The target was a helix-turn-helix protein from Eubacteriales.

Target sequence: MDRTMKEEFVMEHILELCKERGWTKYRLSKETGIPSSTINNLIKRTNTPTIATLIKICNGFGITMAQFFSDGKQVSLTTEQGVLIQCWNRMELEEKYRTAAFISGILGNRGDSICMEDKIERKTVK

Starting binder sequence: DEDLEIDIQAIRDDKDPGNYEGFNIGGLRYLYRQFEELEERVTDPDILSMIRANKARLRELIRERQ

Every structure described here, and every gain, loss or lack of change, was computed rather than measured.

## Variant 1

The binder's phenylalanine 23 was changed to leucine, leucine 31 to proline and arginine 33 to asparagine. Phe23 had packed against target Met65, Ala66 and Phe69, and Leu31 against target Ile51; Arg33 had no stable partner. The variant was a far poorer predicted binder than the starting design, the initial reference. It could not be placed reliably, perhaps because proline disrupted the second helix.

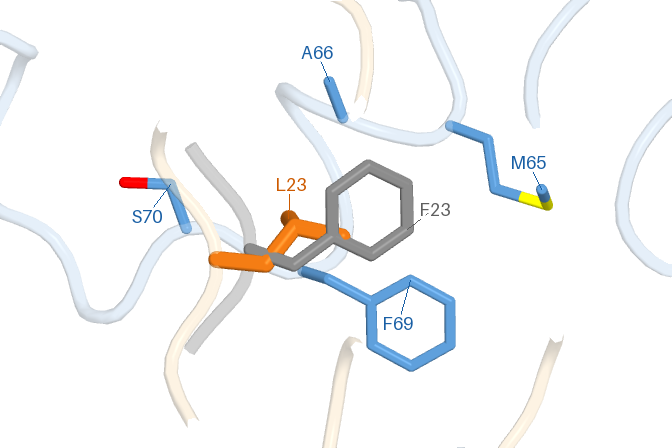
Phenylalanine 23 to leucine near target Met65, Ala66 and Phe69, with old side chains gray, new ones orange and target residues blue. Throughout, dashed lines are the polar contacts of just the one model drawn; the text goes by what most predictions agree on, which may be fewer bonds.

## Variant 2

Isoleucine 25 went to valine, glycine 26 to lysine and tyrosine 30 to histidine. Of these, only Tyr30 had been well engaged, packing on target Val10, Thr48, Leu54 and Phe69 and hydrogen-bonding to the backbone from Pro49 to Ile51. The mutations were expected to hurt. Lys26 reached target Phe9, but His30 lost Leu54 and bonded only to Pro49, probably being too short.

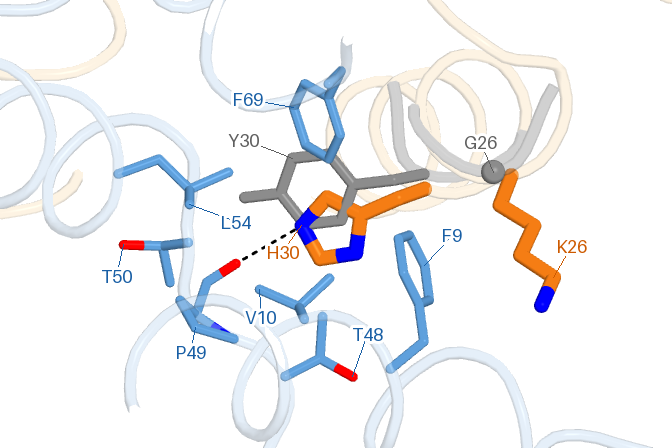
Tyrosine 30 to histidine and glycine 26 to lysine near target Phe9, Pro49 and Leu54.

## Variant 3

Glycine 26 to lysine returned with tyrosine 30 to phenylalanine and leucine 31 to glutamine, altering the partners of target Pro49 to Ile51. This was predicted to be damaging. Phe30 retained some packing but, lacking a hydroxyl, made no hydrogen bonds, and polar Gln31 only grazed Ile51. Either loss could have been responsible.

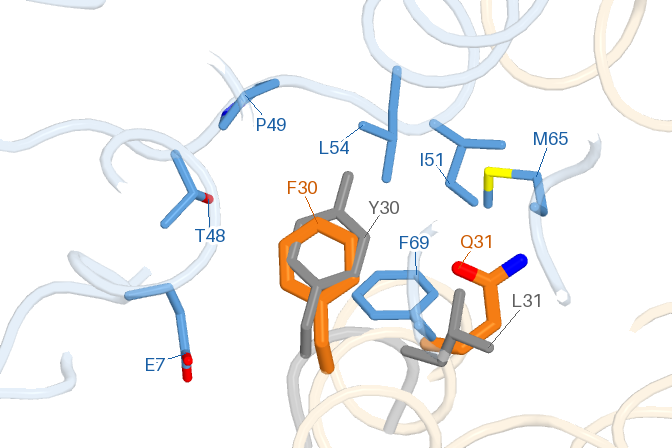
Tyrosine 30 to phenylalanine and leucine 31 to glutamine near target Pro49, Ile51 and Phe69.

## Variant 4

Aspartate 7 was mutated to glutamine, proline 17 to phenylalanine and glutamate 21 to glutamine. Only Asp7 had held steady contacts, with target Ile51 and the Ala52 backbone. The variant was a better predicted binder and became the reference. Gln7 bonded to the Ile51 backbone, while Phe17 covered target Ile51, Ile55 and Met65. Burying that hydrophobic patch plausibly contributed, though no mutation was tested alone.

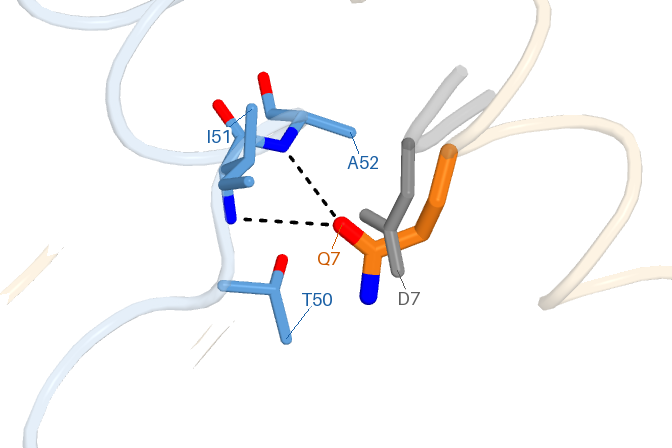
Aspartate 7 to glutamine, superposed near target Thr50, Ile51 and Ala52.

## Variant 5

Next came aspartate 16 to histidine, asparagine 19 to aspartate and asparagine 24 to glycine. Asp16 had bonded to the target's Met65 backbone and Asn24 to its Phe69 and Asp71; Asn19 had been free. Predicted binding weakened. His16 packed on target Ile55 instead, and Gly24 kept only a main-chain bond to Phe69, so lost polar contacts may have mattered.

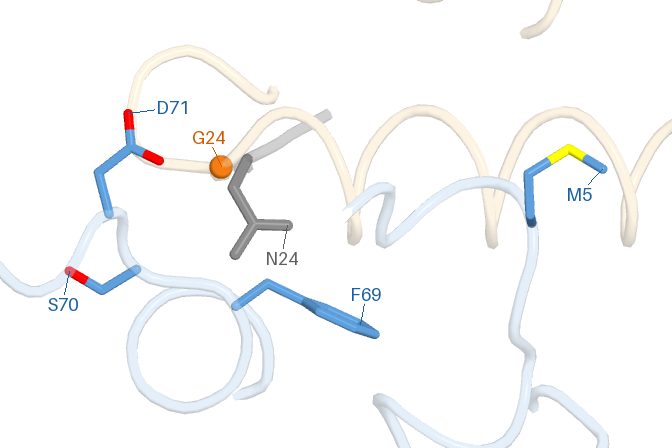
Asparagine 24 to glycine near target Phe69 and Asp71.

## Variant 6

Asparagine 24 to glycine was joined by phenylalanine 23 to tyrosine and leucine 31 to alanine, at positions touching target Met65, Ala66, Phe69, Asp71 and Ile51. The set was predicted to be tolerated, and the reference stood. Tyr23 preserved the ring's contacts. Ala31 released Ile51, but the binder shifted and its Tyr30 and Phe35 packed there, possibly compensating.

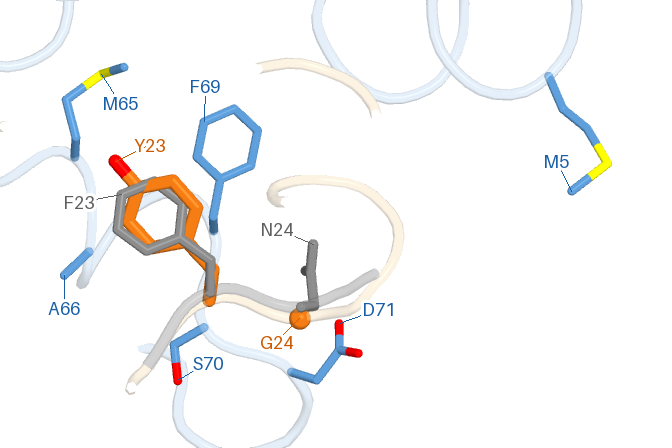
Asparagine 24 to glycine and phenylalanine 23 to tyrosine near target Met65, Ala66 and Phe69.

## Variant 7

Asparagine 19 to aspartate and asparagine 24 to glycine were combined with glycine 22 to leucine. Gly22 had brushed target Ala66, Phe69 and Ser70. The combination was expected to hurt badly. Leu22 packed on target Ala66 and Val75, but binder Gln7 lost its backbone bond. Asp19, shared with variant 5, was a suspect, although its faint contact offered no explanation.

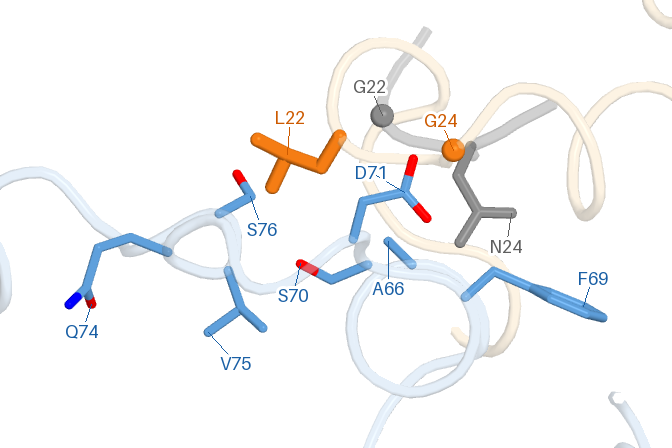
Asparagine 24 to glycine and glycine 22 to leucine near target Ala66, Phe69 and Val75.

## Variant 8

Glutamine 7 became leucine, aspartate 16 methionine and arginine 33 histidine. The first two had bonded to the target backbone at Ile51 and Met65, and Arg33 had formed a salt bridge with target Glu7. A much poorer predicted binder resulted. Leu7 packed on Ile51, but all these polar links vanished, a likely cause.

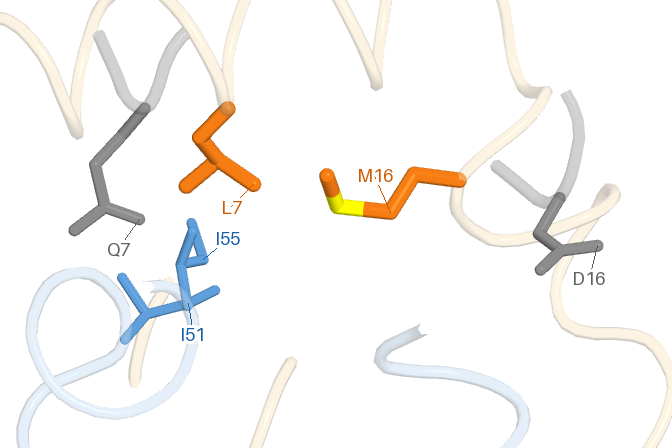
Glutamine 7 to leucine and aspartate 16 to methionine, superposed near target Ile51 and Ile55.

## Variant 9

Glycine 22 to leucine, phenylalanine 23 to tyrosine and asparagine 24 to glycine altered the loop facing target Met65, Ala66 and Phe69 to Asp71. Together they were predicted to be advantageous, and this variant became the reference. Leu22 packed on Ala66, Tyr23 and Gly24 held Phe69, and binder Asp14 gained a bond to the Met65 backbone. Given variants 6 and 7, the benefit apparently depended on the combination, perhaps including retention of Asn19 and Leu31.

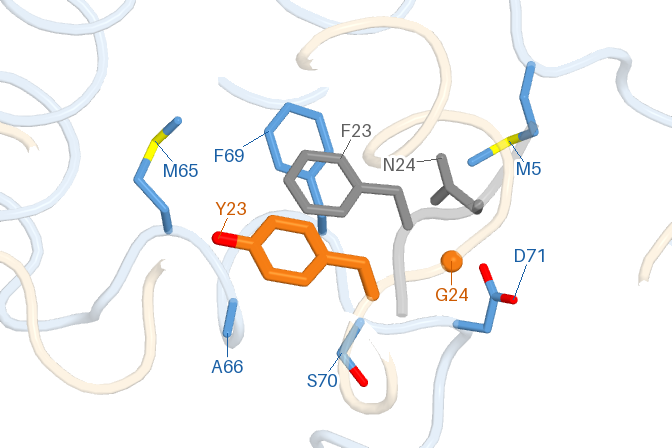
Asparagine 24 to glycine and phenylalanine 23 to tyrosine near target Met65, Phe69 and Asp71.

## Variant 10

Glutamine 7 went to leucine, lysine 15 to phenylalanine and glycine 24 to serine. Gln7 had bonded to the target's Ala52 backbone and Gly24 to Phe69, while Lys15 had skimmed Thr64. The predicted damage was large. Ser24 added a bond, but Leu7's side chain could form none, and binder Ala10 and Ile11 lost their contacts as in variant 8, suggesting a displaced first helix.

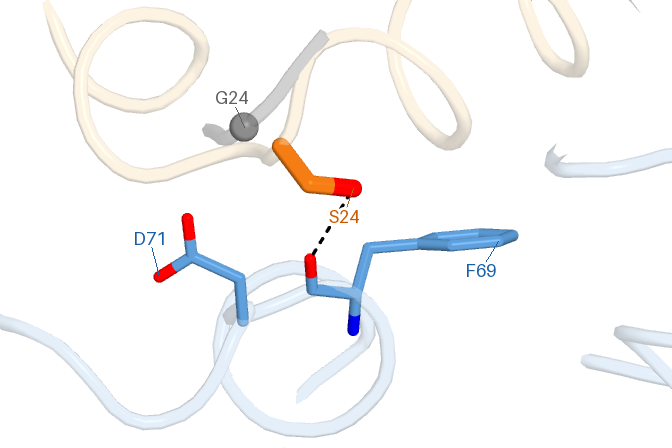
Glycine 24 to serine, superposed near target Phe69 and Asp71.

## Variant 11

The mutations were glycine 24 to proline, tyrosine 30 to glutamine and leucine 31 to methionine, at positions that had held target Phe69, Ile51 and their surroundings. They were expected to hurt severely. No dependable complex emerged, plausibly because proline lacked a backbone amide hydrogen and glutamine could not replace the ring.

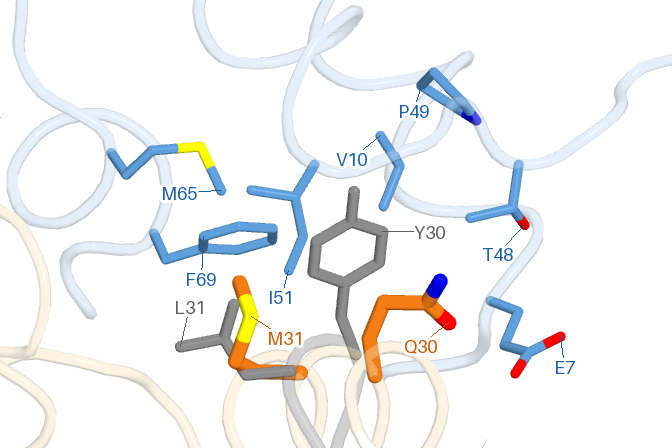
Tyrosine 30 to glutamine and leucine 31 to methionine, overlaid on the reference near target Val10, Ile51 and Phe69.

## Variant 12

Tyrosine 23 became isoleucine, glutamine 34 glutamate and arginine 65 glutamate. Tyr23 had covered target Met65, Ala66 and Phe69, and Gln34 target Ile51; Arg65 had been unengaged. This was a far poorer predicted binder. Despite a salt bridge from Glu65 to target Lys73, both Ile23 and binder Asp14 lost Met65, suggesting that the loop needed a large ring.

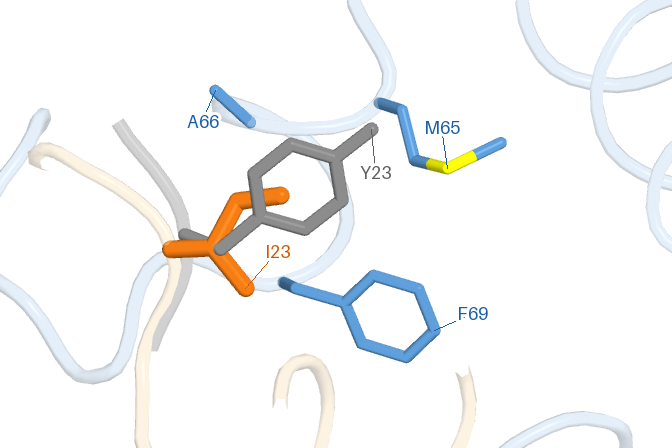
Tyrosine 23 to isoleucine, superposed near target Met65, Ala66 and Phe69.

## Variant 13

Aspartate 16, barely in contact with target Ala66, was changed to arginine, while leucine 31 to proline and glutamine 34 to alanine replaced partners of target Ile51. The set was predicted to be highly damaging. As in variant 1, the binder's position was uncertain, again implicating proline within the helix.

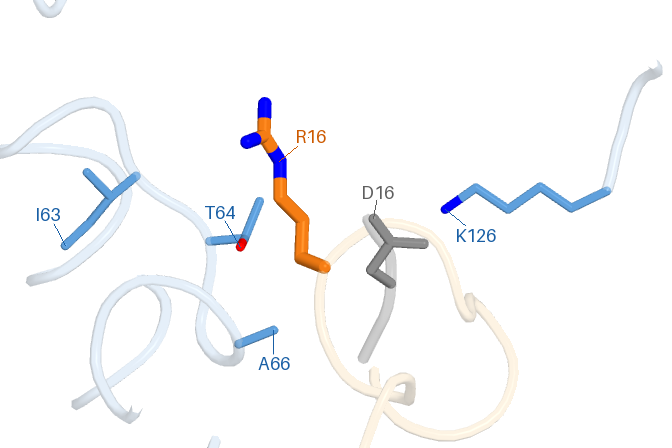
Aspartate 16 to arginine, overlaid on the reference near target Thr64 and Ala66.

## Variant 14

Phenylalanine 17 went to tryptophan, leucine 22 to phenylalanine and the unengaged arginine 65 to isoleucine. Phe17 had spanned target Ile51, Ile55 and Met65, and Leu22 had rested on target Ala66. Predicted binding fell steeply. The binder shifted, Trp17 kept only Met65 and Phe22 made glancing contacts, so the larger rings probably fitted poorly.

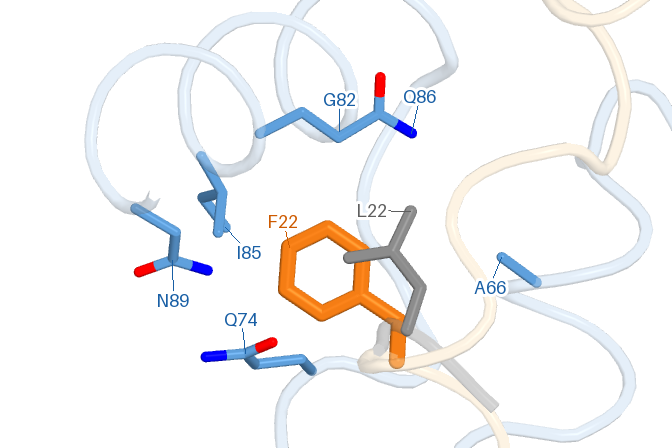
Leucine 22 to phenylalanine, superposed near target Ala66 and Gln74.

## Variant 15

Glutamine 7 became asparagine, glycine 18 proline and glycine 24 tyrosine. Gln7 and Gly24 had bonded to target Ala52 and Phe69; Gly18 had lacked a partner. The variant was a much poorer predicted binder. Asn7 kept its bond, but Tyr24 traded Phe69 for target Phe9 as the binder moved. Losing the glycines may have distorted the loop.

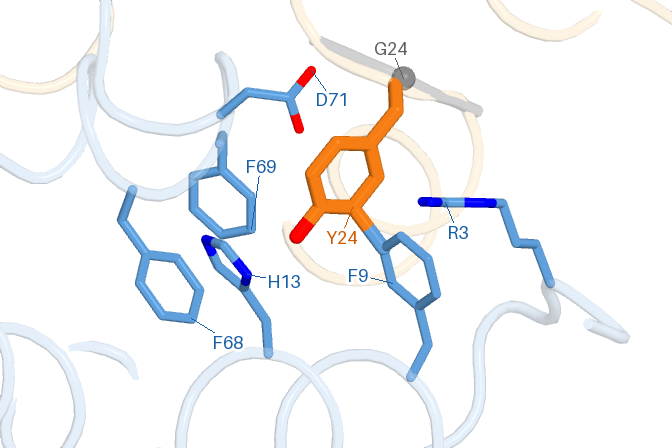
Glycine 24 to tyrosine, superposed near target Phe9 and Phe69.

## Variant 16

Glutamate 2 was mutated to tyrosine, glycine 26 to leucine and glycine 27 to valine. Glu2 had bonded to target Thr50, and both glycines had grazed target Phe69. These changes were expected to hurt greatly. Tyr2 lost its partner, and although Leu26 and Val27 reached target Phe9, binder Gln7 lost its bond. Added bulk probably forced the accompanying shift.

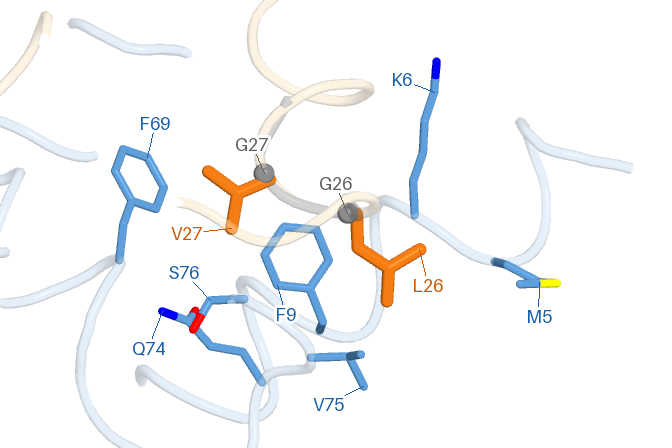
Glycine 26 to leucine and glycine 27 to valine, superposed near target Lys6, Phe9 and Phe69.

## Variant 17

Aspartate 14 went to tyrosine, tyrosine 23 to histidine and arginine 33 to tryptophan. Asp14 and Tyr23 had both held target Met65, while Arg33 had brushed target Glu7. The prediction was strongly unfavorable. Trp33 met target Lys6, but Tyr14 lost the Met65 backbone bond and His23 lost target Phe69, probably loosening the loop.

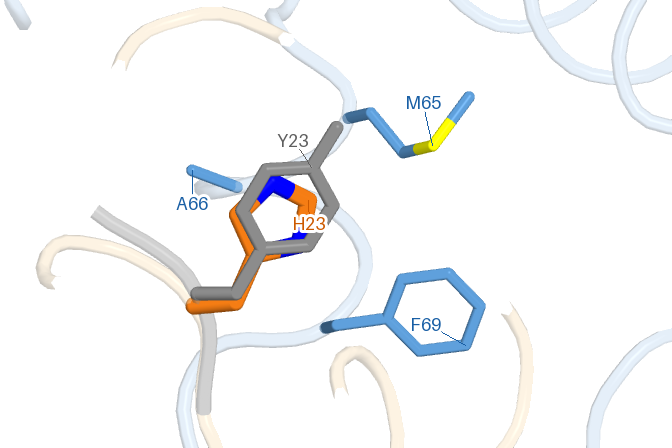
Tyrosine 23 to histidine, superposed near target Met65, Ala66 and Phe69.

## Variant 18

Glutamine 7 to leucine accompanied tyrosine 23 to phenylalanine and arginine 33 to glutamate, at positions facing target Ala52, Phe69 and Glu7, respectively. The trio was predicted to be very damaging. Phe23 kept the ring's contacts, but binder Ala10 and Ile11 disengaged, as in every Leu7 variant. Glu33 may also have been repelled by Glu7.

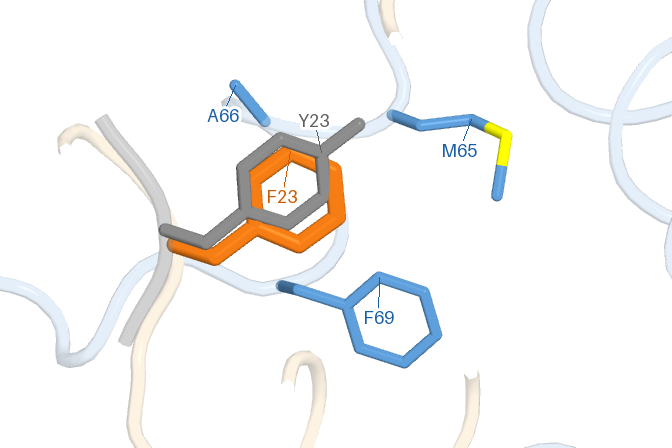
Tyrosine 23 to phenylalanine, superposed near target Met65, Ala66 and Phe69.

## What the predictions favored

Variant 9, which also carried the mutations of variant 4, was the best design and a far better predicted binder than the start.

Final sequence: DEDLEIQIQAIRDDKDFGNYQLYGIGGLRYLYRQFEELEERVTDPDILSMIRANKARLRELIRERQ

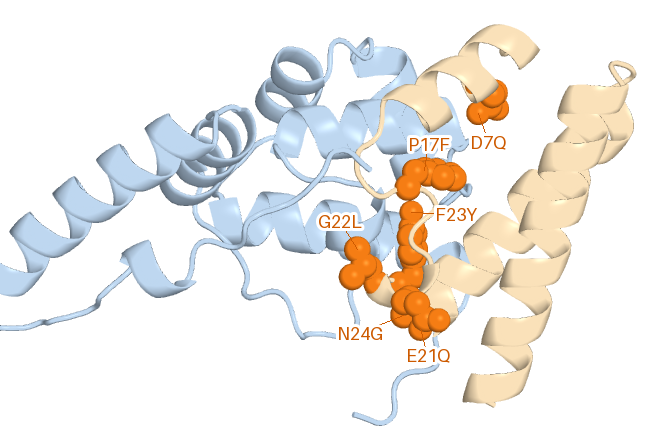
The final complex, with the target pale blue, the binder pale orange and mutated side chains as orange spheres.

The predictions favored hydrophobic cover for target Ile51, Ile55, Met65 and Phe69, framed by hydrogen bonds to the target backbone. On the binder, this meant tyrosine at 30 for both packing and bonding, phenylalanine at 17, and tyrosine or phenylalanine at 23. Leu22 covered target Ala66, while Ile11, Leu31 and Gln34 surrounded target Ile51. Polar Gln7 and Asp14 supplied backbone bonds, as did the main chain of Gly24.

Because mutations came in groups, individual preferences remained inferences. The predictions argued against proline at 31, leucine at 7, aspartate at 19, smaller side chains at 23 and 30, larger rings at 17 and 22, and bulk at 24, 26 and 27.